Replacements in a nanobody designed against a DUF3802 domain-containing protein

The target, a DUF3802 domain-containing protein from Gammaproteobacteria: MRQTSVADTLREYLSLLELLDDAYWESGTMEHKDMLYDILSILNQEVAEINKLKRDDHHYPYEVMTEGMRRIVPRLERLDEQREAVILRTQTLTDFRDIVSSVMAILEAQLNP

The starting nanobody, numbered sequentially along the chain: QVKLEESGGGSVQTGGSLRLTCAASGRRVSRLDVGWFRQAPGKEREFVSGIAGSDGSTGYADSVKGRFTISRDNAKNTVDLQMNSLKPEDTAIYYCAARYMPGLATDQDDYYYWGQGTQVTVSS

Predicted starting complex, target first:
């Protein structure tokens, strides 16, 4: 099974960050905002570690770098279960399914080799 | 796809003023945390100023407090850095950078989108 490169992983994480940030701003309750903020914070920490790598090294296989990211799957699954209540716009909801599926595939390759 | 373009750089004498502009596309600046960084020759890139998308709060490096003012124009989708009382040590390439929440950061590694930079030169 091919491992995703650092460059491709970063692209998917930035897509997820953008989507979750949209959902955060559009969310109507503090409970939903807190759920989204927690996931945003975890992703931002992982992206910051990726950004410390040299650009020339972005073609290497990605490996999860932070403890938060190693434990993110239950949070993404809870968000996915509640997606229709948390994500108000239809386009954001459609994009969520595609992007989360890609991120989960990356994480599955890392956490269940 | 957030894209950032800096403008307004140039040469001025000590005590002069310049206004830098960061034009954003692909996302509203009101939904971005925007930071200005600078890098002088032979030095590491350092945080200068930032403005948060969430509440419009601002932050400044100690070296520029009282002299620089960051502001946001939602209609133009720009973030400006007004630089007054310029000193030779302010000479650097100035970069605009952006991130999504969770708020202002002073570490360049927390920012994902970067402009090309604009040169500011302050002569004695």
């Amino acid at each position: 099974m091919r491992q995703t490169s650092v460059a491709d992983t970063l692209r998917e994480y930035l897509s997820l960050l953008e989507l979750l940030d949209d959902a955060y701003w559009e969310s109507g309750t503090m409970e939903h905002k807190d759920m989204l903020y927690d996931i945003l914070s975890i992703l931002n920490q992982e992206v910051a570690e990726i950004n410390k790598l040299k650009r020339d090294d972005h073609h290497y296989p990605y490996e999860v770098m932070t403890e938060g990211m190693r434990r993110i799957v239950p949070r993404l699954e809870r968000l996915d279960e509640q997606r229709e209540a948390v994500i108000l716009r239809t386009q954001t909801l459609t994009d969520f399914r595609d992007i989360v599926s890609s991120v989960m595939a990356i994480l599955e390759a890392q956490l269940n080799p | 796809q957030v894209k950032l373009e800096e403008s307004g750089g140039g040469s001025v004498q000590t005590g002069g003023s310049l206004r830098l502009t960061c034009a954003a596309s692909g996302r509203r600046v009101s939904r971005l945390d925007v930071g200005w960084f600078r890098q002088a020759p032979g030095k590491e890139r350092e945080f200068v100023s930032g403005i948060a998308g969430s509440d419009g709060s601002t932050g400044y490096a100690d070296s520029v407090k009282g002299r620089f003012t960051i502001s946001r124009d939602n209609a133009k989708n720009t973030v400006d850095l007004q630089m007054n009382s310029l000193k030779p040590e302010d000479t650097a390439i100035y970069y605009c950078a952006a991130r999504y929440m969770p708020g202002l950061a002073t570490d360049q590694d927390d920012y994902y989108y970067w402009g090309q930079g604009t040169q500011v030169t302050v002569s004695s």

All structures and outcomes here are model predictions, and none was measured experimentally.

The first trial, A52S in CDR2, was expected to make no real difference. Neither the binder's original alanine nor the serine kept up any contact with the target, so the added hydroxyl had no partner across the interface. The starting design remained the running best.

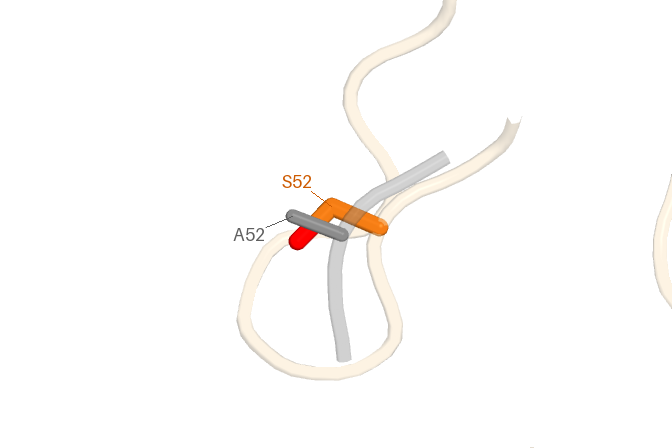
A52S, with no target residue near enough to draw; in the close-ups the old side chain is gray, the new one orange and target residues blue. Only one of the repeated predictions is pictured each time, with dashes for its possible hydrogen bonds; the description keeps to bonds found in a majority of the models.

D109V, in CDR3, was also expected to be neutral. The binder's Asp109 made a backbone hydrogen bond to the target's Asn51 and rested against its Lys52, and valine did the same. An aspartate beside a lysine can look like an important charge pair, but this one formed no salt bridge, which probably explains why the charge was dispensable. The replacement was not kept.

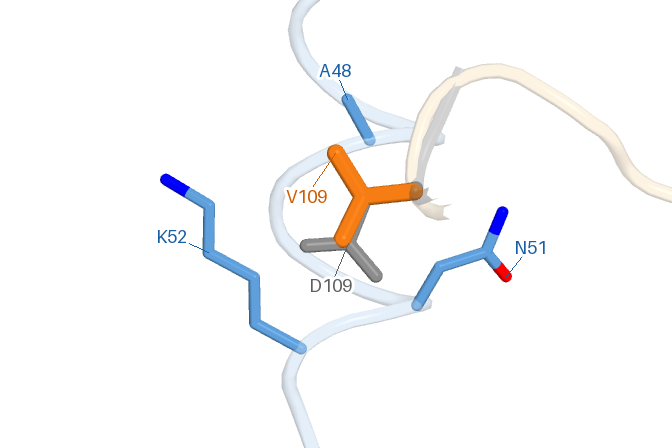
D109V beside the target's Ala48, Asn51 and Lys52.

Next came R99Y in CDR3, which was expected to hurt badly. The binder's Arg99 only grazed the target's Asn44, yet with tyrosine there the nanobody could not be placed reliably on the target. So light a contact does not explain the loss. The arginine may have supported the shape of the loop, or the rigid ring may not have fitted.

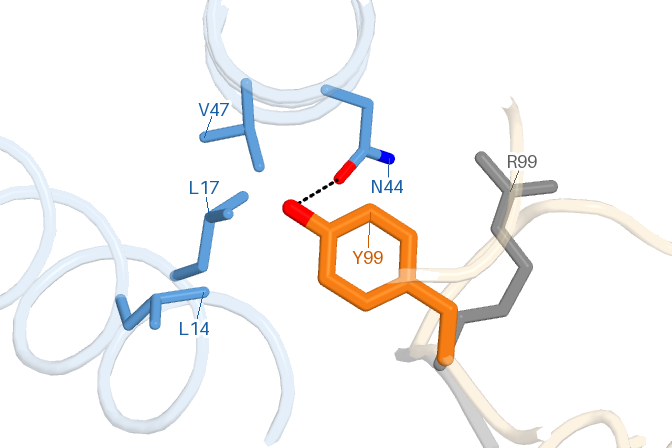
R99Y with the target's Leu14, Leu17, Asn44 and Val47.

Pairing V34M in CDR1 with D109V was expected to leave things about where they were. Binder position 34 had no lasting target contact as either valine or methionine, and Val109 again reproduced the aspartate's contacts with the target's Asn51 and Lys52. Neither replacement was carried forward.

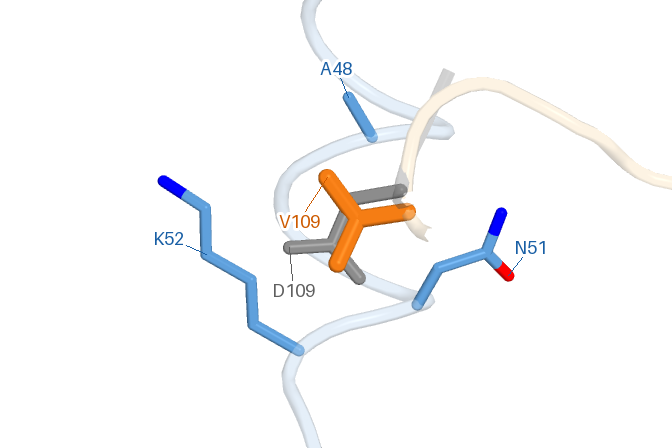
D109V, from the pairing with V34M, near the target's Ala48, Asn51 and Lys52.

P102N, in CDR3, was expected to help. The binder's proline had simply leaned on the target's Tyr37. Asparagine made a backbone hydrogen bond to Tyr37, formed side-chain hydrogen bonds with the target's Tyr37, Ser41 and Asn44, and fitted against the latter two. Elsewhere, the binder's Arg31 gained a salt bridge to the target's Asp21. An amide can both donate and accept hydrogen bonds, so it plausibly suited this polar stretch of helix better than proline's hydrocarbon ring. This design became the running best.

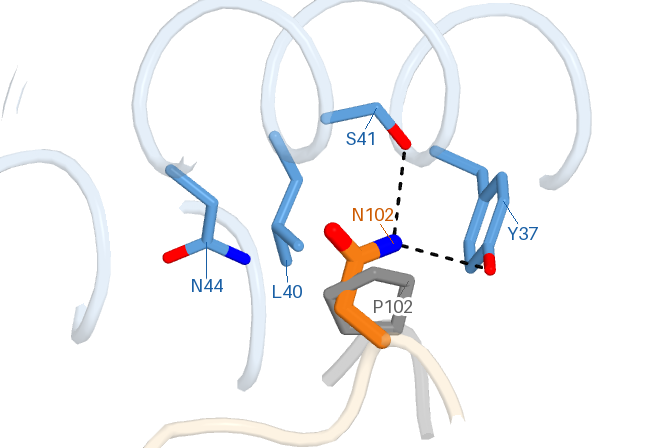
P102N among the target's Tyr37, Leu40, Ser41 and Asn44.

The CDR2 replacement S54R was expected to hurt. In the running best, the binder's Ser54 just brushed the target's Trp25. Arginine reached toward the target's Tyr24 and Tyr37 but touched them only lightly, while the binder's Asn102 lost its hydrogen bond to the target's Asn44. The longer side chain seems to have disturbed a neighbouring contact while adding little of its own, and serine stayed.

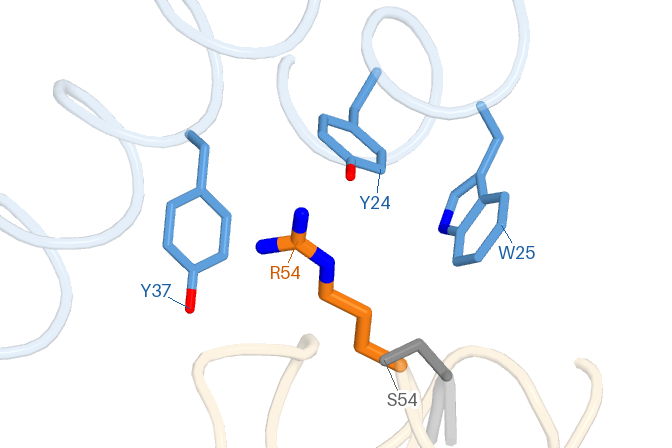
S54R with the target's Tyr24, Trp25 and Tyr37.

Making Y100F and Y112L together in CDR3 was expected to hurt a great deal. The binder's Tyr100 had lain against the target's Leu17, Glu18 and Asp21. Its Tyr112 had covered the target's Leu14, Leu17 and Val47 while hydrogen bonding to Asn44. The variant had no dependable binding arrangement from which to read new contacts. Both positions lost a hydroxyl and position 112 also lost its ring, but this trial alone could not apportion the damage.

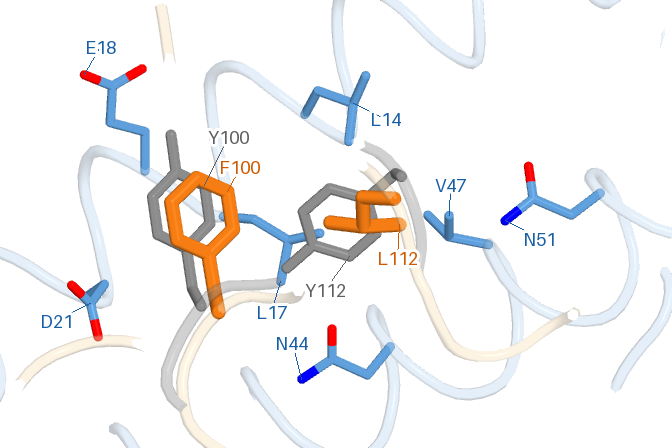
Y100F and Y112L with the target's Leu14, Leu17, Glu18, Asp21, Asn44, Val47 and Asn51.

S54L in CDR2, combined with Y113L in CDR3, was likewise expected to hurt severely. The binder's Ser54 had only skimmed the target's Trp25, and its Tyr113 had no steady target contact, yet the position of the variant on the target became uncertain. The old contacts offer no explanation, and neither leucine could be blamed individually.

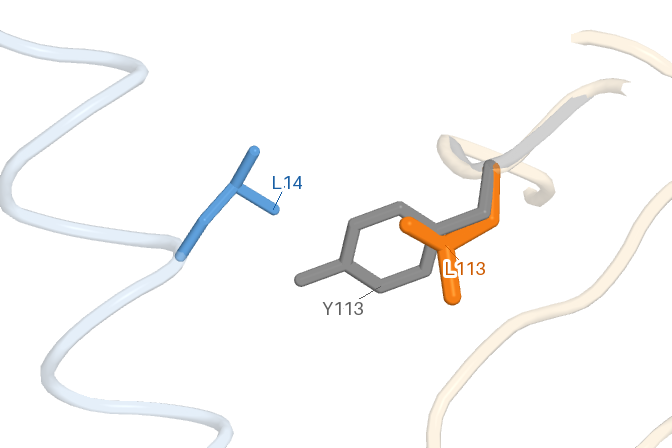
Y113L near the target's Leu14, with the variant laid onto the earlier design's pose.

Y111F and Y113F, both in CDR3, were together expected to help. Phe111 kept the backbone hydrogen bond that the binder's Tyr111 had made to the target's Asn51, and position 113 still had no persistent target contact. Both rings survived and only their hydroxyls went, so the contacts do not account for the gain. Both replacements entered the running best, with no way to say which deserved the credit.

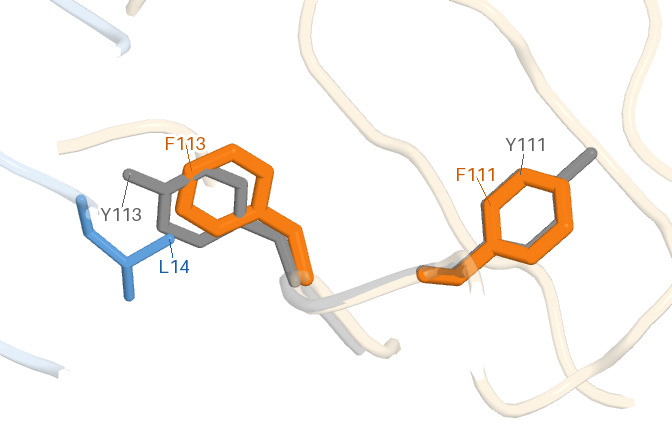
Y111F and Y113F, with the target's Leu14.

With R31D in CDR1, the charge reversal was expected to hurt badly. The binder's Arg31 had formed salt bridges with the target's Asp21 and Asp22 and lain against its Trp25. With aspartate, no convincing complex emerged. A short, negative side chain would probably be repelled by that acidic patch and would cover much less of the tryptophan ring. Arginine was retained.

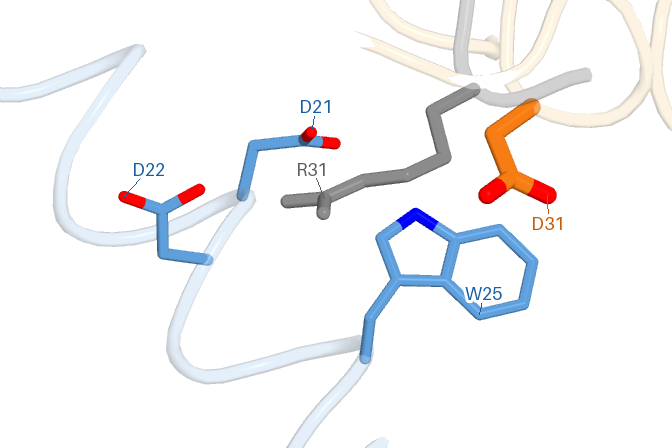
R31D facing the target's Asp21, Asp22 and Trp25.

The combination of S54G in CDR2 and G103Y in CDR3 was expected to hurt considerably. Glycine at binder position 54 grazed the target's Trp25 much as serine had. At position 103, tyrosine pressed against the target's Tyr37, which the glycine had scarcely reached. Meanwhile, the binder's Asn102 lost its backbone hydrogen bond to Tyr37 and its hydrogen bond to the target's Ser41, and the binder's Arg31 lost its salt bridge to the target's Asp21. The new ring may have pushed the loop out of position, although a contribution from S54G could not be excluded.

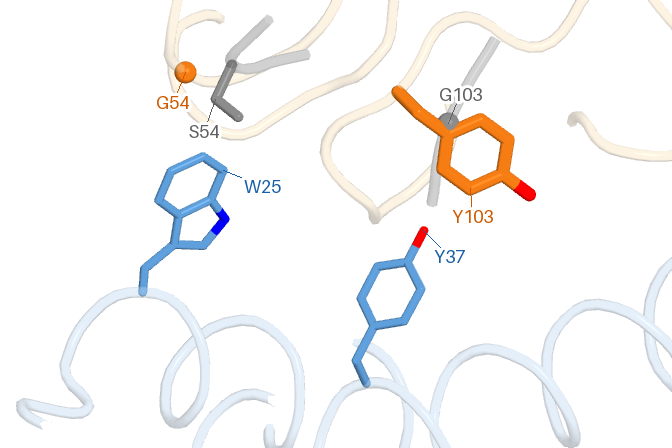
G103Y and S54G beside the target's Trp25 and Tyr37.

R27N, in CDR1, was expected to help. The binder's Arg27 had made salt bridges with the target's Glu18, Asp21 and Asp22, whereas asparagine made just a hydrogen bond to Asp21. The binder's Arg31 also lost its salt bridges to Asp21 and Asp22. These changes do not readily explain an improvement. One possibility is that exposed salt bridges were worth little once the costs of shedding water and immobilizing a long side chain were paid. Asn27 joined the running best.

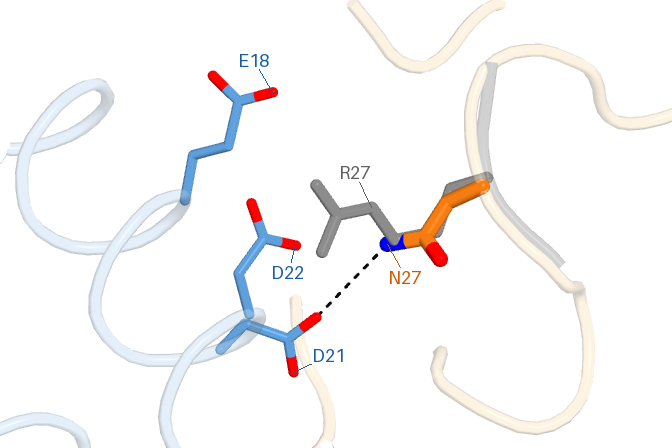
R27N next to the target's Glu18, Asp21 and Asp22.

A large loss followed R31S in CDR1, which was expected to hurt despite keeping the complex recognizable. By now the binder's Arg31 was only resting on the target's Trp25, and serine kept that contact and added a hydrogen bond to it. The binder's Tyr100 gained a backbone hydrogen bond to the target's Asn44, while its Asp109 stopped packing against the target's Asn51. The extra hydrogen bonds evidently did not compensate. Arginine's broad contact with the ring, or its positive charge near the acidic patch, may have mattered more.

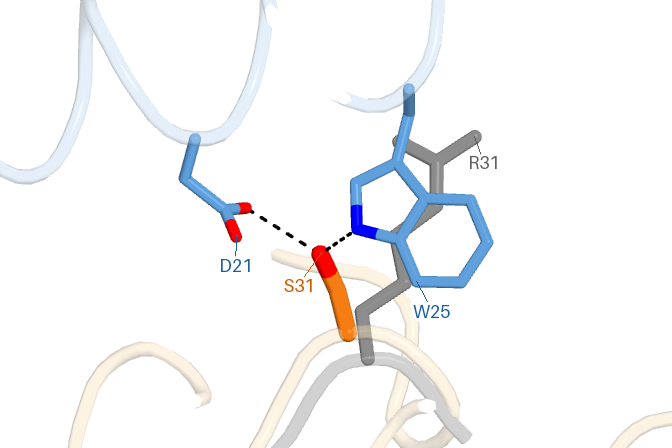
R31S with the target's Asp21 and Trp25.

S54R together with N102P, which restored the original CDR3 proline, was expected to hurt. The binder's Arg54 now lay against the target's Tyr37 and hydrogen bonded to it, in place of serine's faint touch on Trp25. Pro102 kept a backbone hydrogen bond to Tyr37 and packed against the target's Tyr37 and Asn44, but lacked asparagine's side-chain hydrogen bonds and its fit against Leu40 and Ser41. Elsewhere, the binder's Arg31 regained a salt bridge to the target's Asp22, and binder residues Tyr100 and Asp109 shifted contacts as in the previous trial. The new contacts apparently did not make up for those lost, and the pair was dropped.

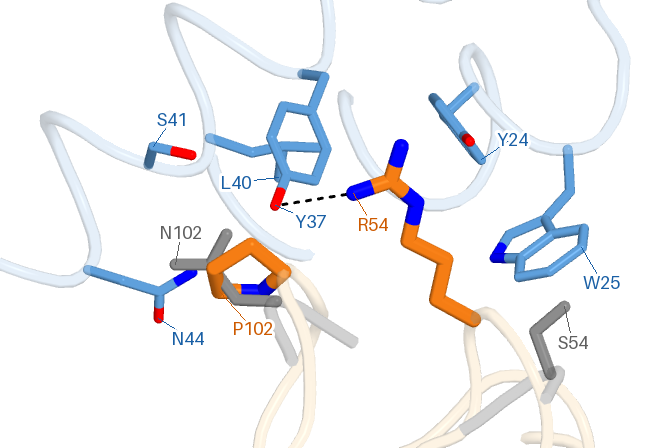
N102P and S54R with the target's Tyr24, Trp25, Tyr37, Leu40, Ser41 and Asn44.

On its own, N102P was still expected to hurt. Proline sat against the target's Tyr24 and Tyr37, and the hydrogen bonds to Tyr37, Ser41 and Asn44 disappeared. The binder's Asn27 lost its bond to the target's Asp21, and its Asp109 no longer packed on the target's Asn51. Salt bridges gained between the binder's Arg31 and the target's Asp22 and Glu26 did not rescue the design. This supported the idea that the amide at position 102 helped seat the loop, and asparagine stayed.

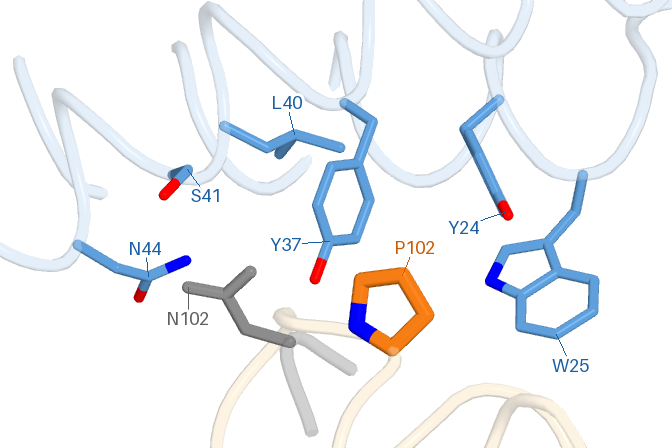
N102P with the target's Tyr24, Trp25, Tyr37, Leu40, Ser41 and Asn44.

Y100F alone, in CDR3, was expected to change little. Phenylalanine lay against the target's Leu17, Glu18 and Asp21 just as the binder's tyrosine had, so the hydroxyl seemed unnecessary. That pointed to Y112L as the likelier cause of the earlier paired loss, although the surrounding design had changed since then. The running best kept Tyr100.

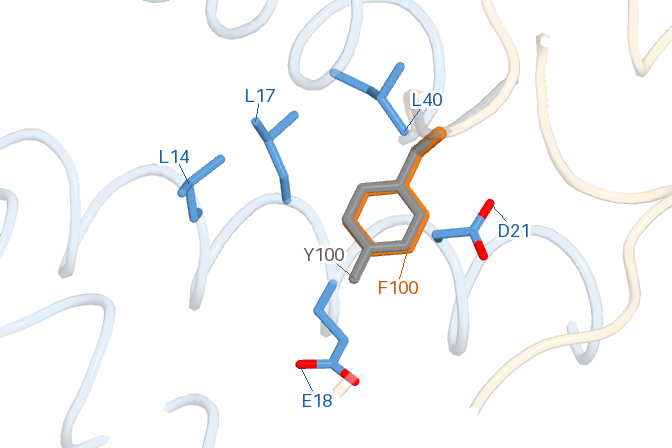
Y100F with the target's Leu14, Leu17, Glu18, Asp21 and Leu40.

R31T in CDR1 plus F111S in CDR3 was expected to hurt heavily. The binder's Arg31 had rested on the target's Trp25, and its Phe111 had made the backbone hydrogen bond to the target's Asn51. The variant gave no trustworthy placement. The result fitted the poor showing of other short side chains at position 31, but the effect of removing the ring at 111 could not be separated out.

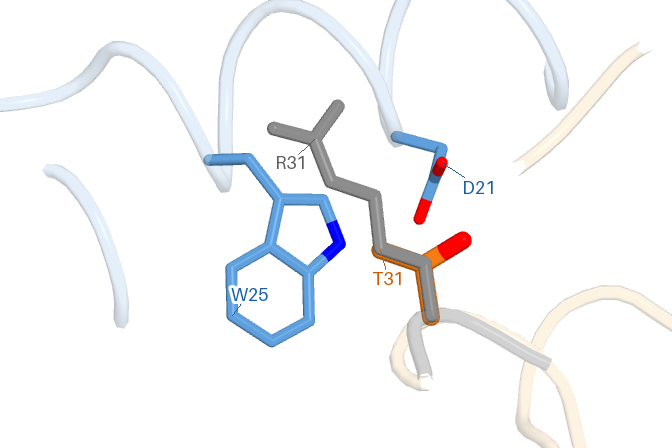
R31T near the target's Asp21 and Trp25, with the variant laid onto the earlier design's pose.

Y112K, in CDR3, was expected to hurt greatly. The binder's tyrosine had covered the target's Leu14, Leu17 and Val47 and hydrogen bonded to its Asn44, while the lysine variant could not be positioned with confidence. Lysine would put a charge against a hydrophobic patch. Since the variant with uncharged leucine also fared badly, the broad ring, its hydroxyl or both were probably needed.

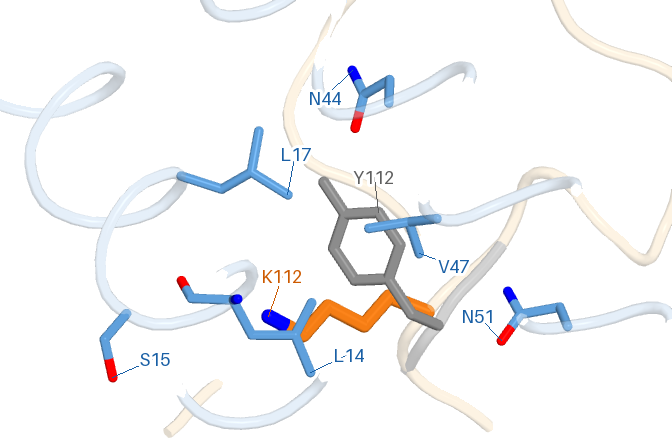
Y112K with the target's Leu14, Ser15, Leu17, Asn44, Val47 and Asn51, with the variant laid onto the earlier design's pose.

The overall best design carried R27N, P102N, Y111F and Y113F. It was predicted to be far better than the start, and its interface was modelled with confidence.

Its sequence: QVKLEESGGGSVQTGGSLRLTCAASGNRVSRLDVGWFRQAPGKEREFVSGIAGSDGSTGYADSVKGRFTISRDNAKNTVDLQMNSLKPEDTAIYYCAARYMNGLATDQDDFYFWGQGTQVTVSS

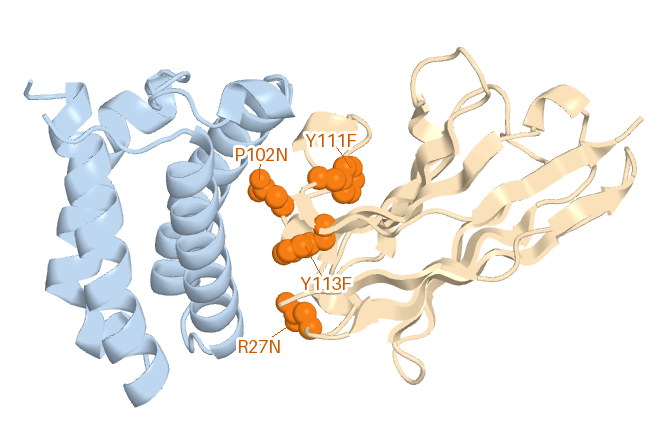
The whole final complex, with the target pale blue, the binder pale orange and the side chains that differ from the start as orange spheres.

The predictions favored a binder that met this helical surface mainly through CDR3. They favored tyrosine at 112, covering the target's Leu14, Leu17 and Val47 and bonding to Asn44, and asparagine at 102, bonding to the target's Tyr37, Ser41 and Asn44. Binder position 100 accepted either tyrosine or phenylalanine against the target's Leu17, Glu18 and Asp21. The binder's Met101, never varied, ended up against the target's Tyr24 and Trp25. Positions 109 and 111 held the target's Asn51 through backbone hydrogen bonds, with aspartate or valine tolerated at 109 and phenylalanine favored at 111 and 113 as a pair. In CDR1, the predictions preferred arginine at 31 against the target's Trp25, but a neutral asparagine at 27 beside its Asp21.

They argued against short or acidic side chains at binder position 31, lysine and probably leucine at 112, proline at 102, tyrosine in place of Arg99 and arginine at 54. More tentatively, they disfavored bulk at 103. Extra salt bridges were no reliable guide to better predicted binding, and replacements that added contacts while disrupting the hydrogen bonds of the binder's Asn102 came out behind.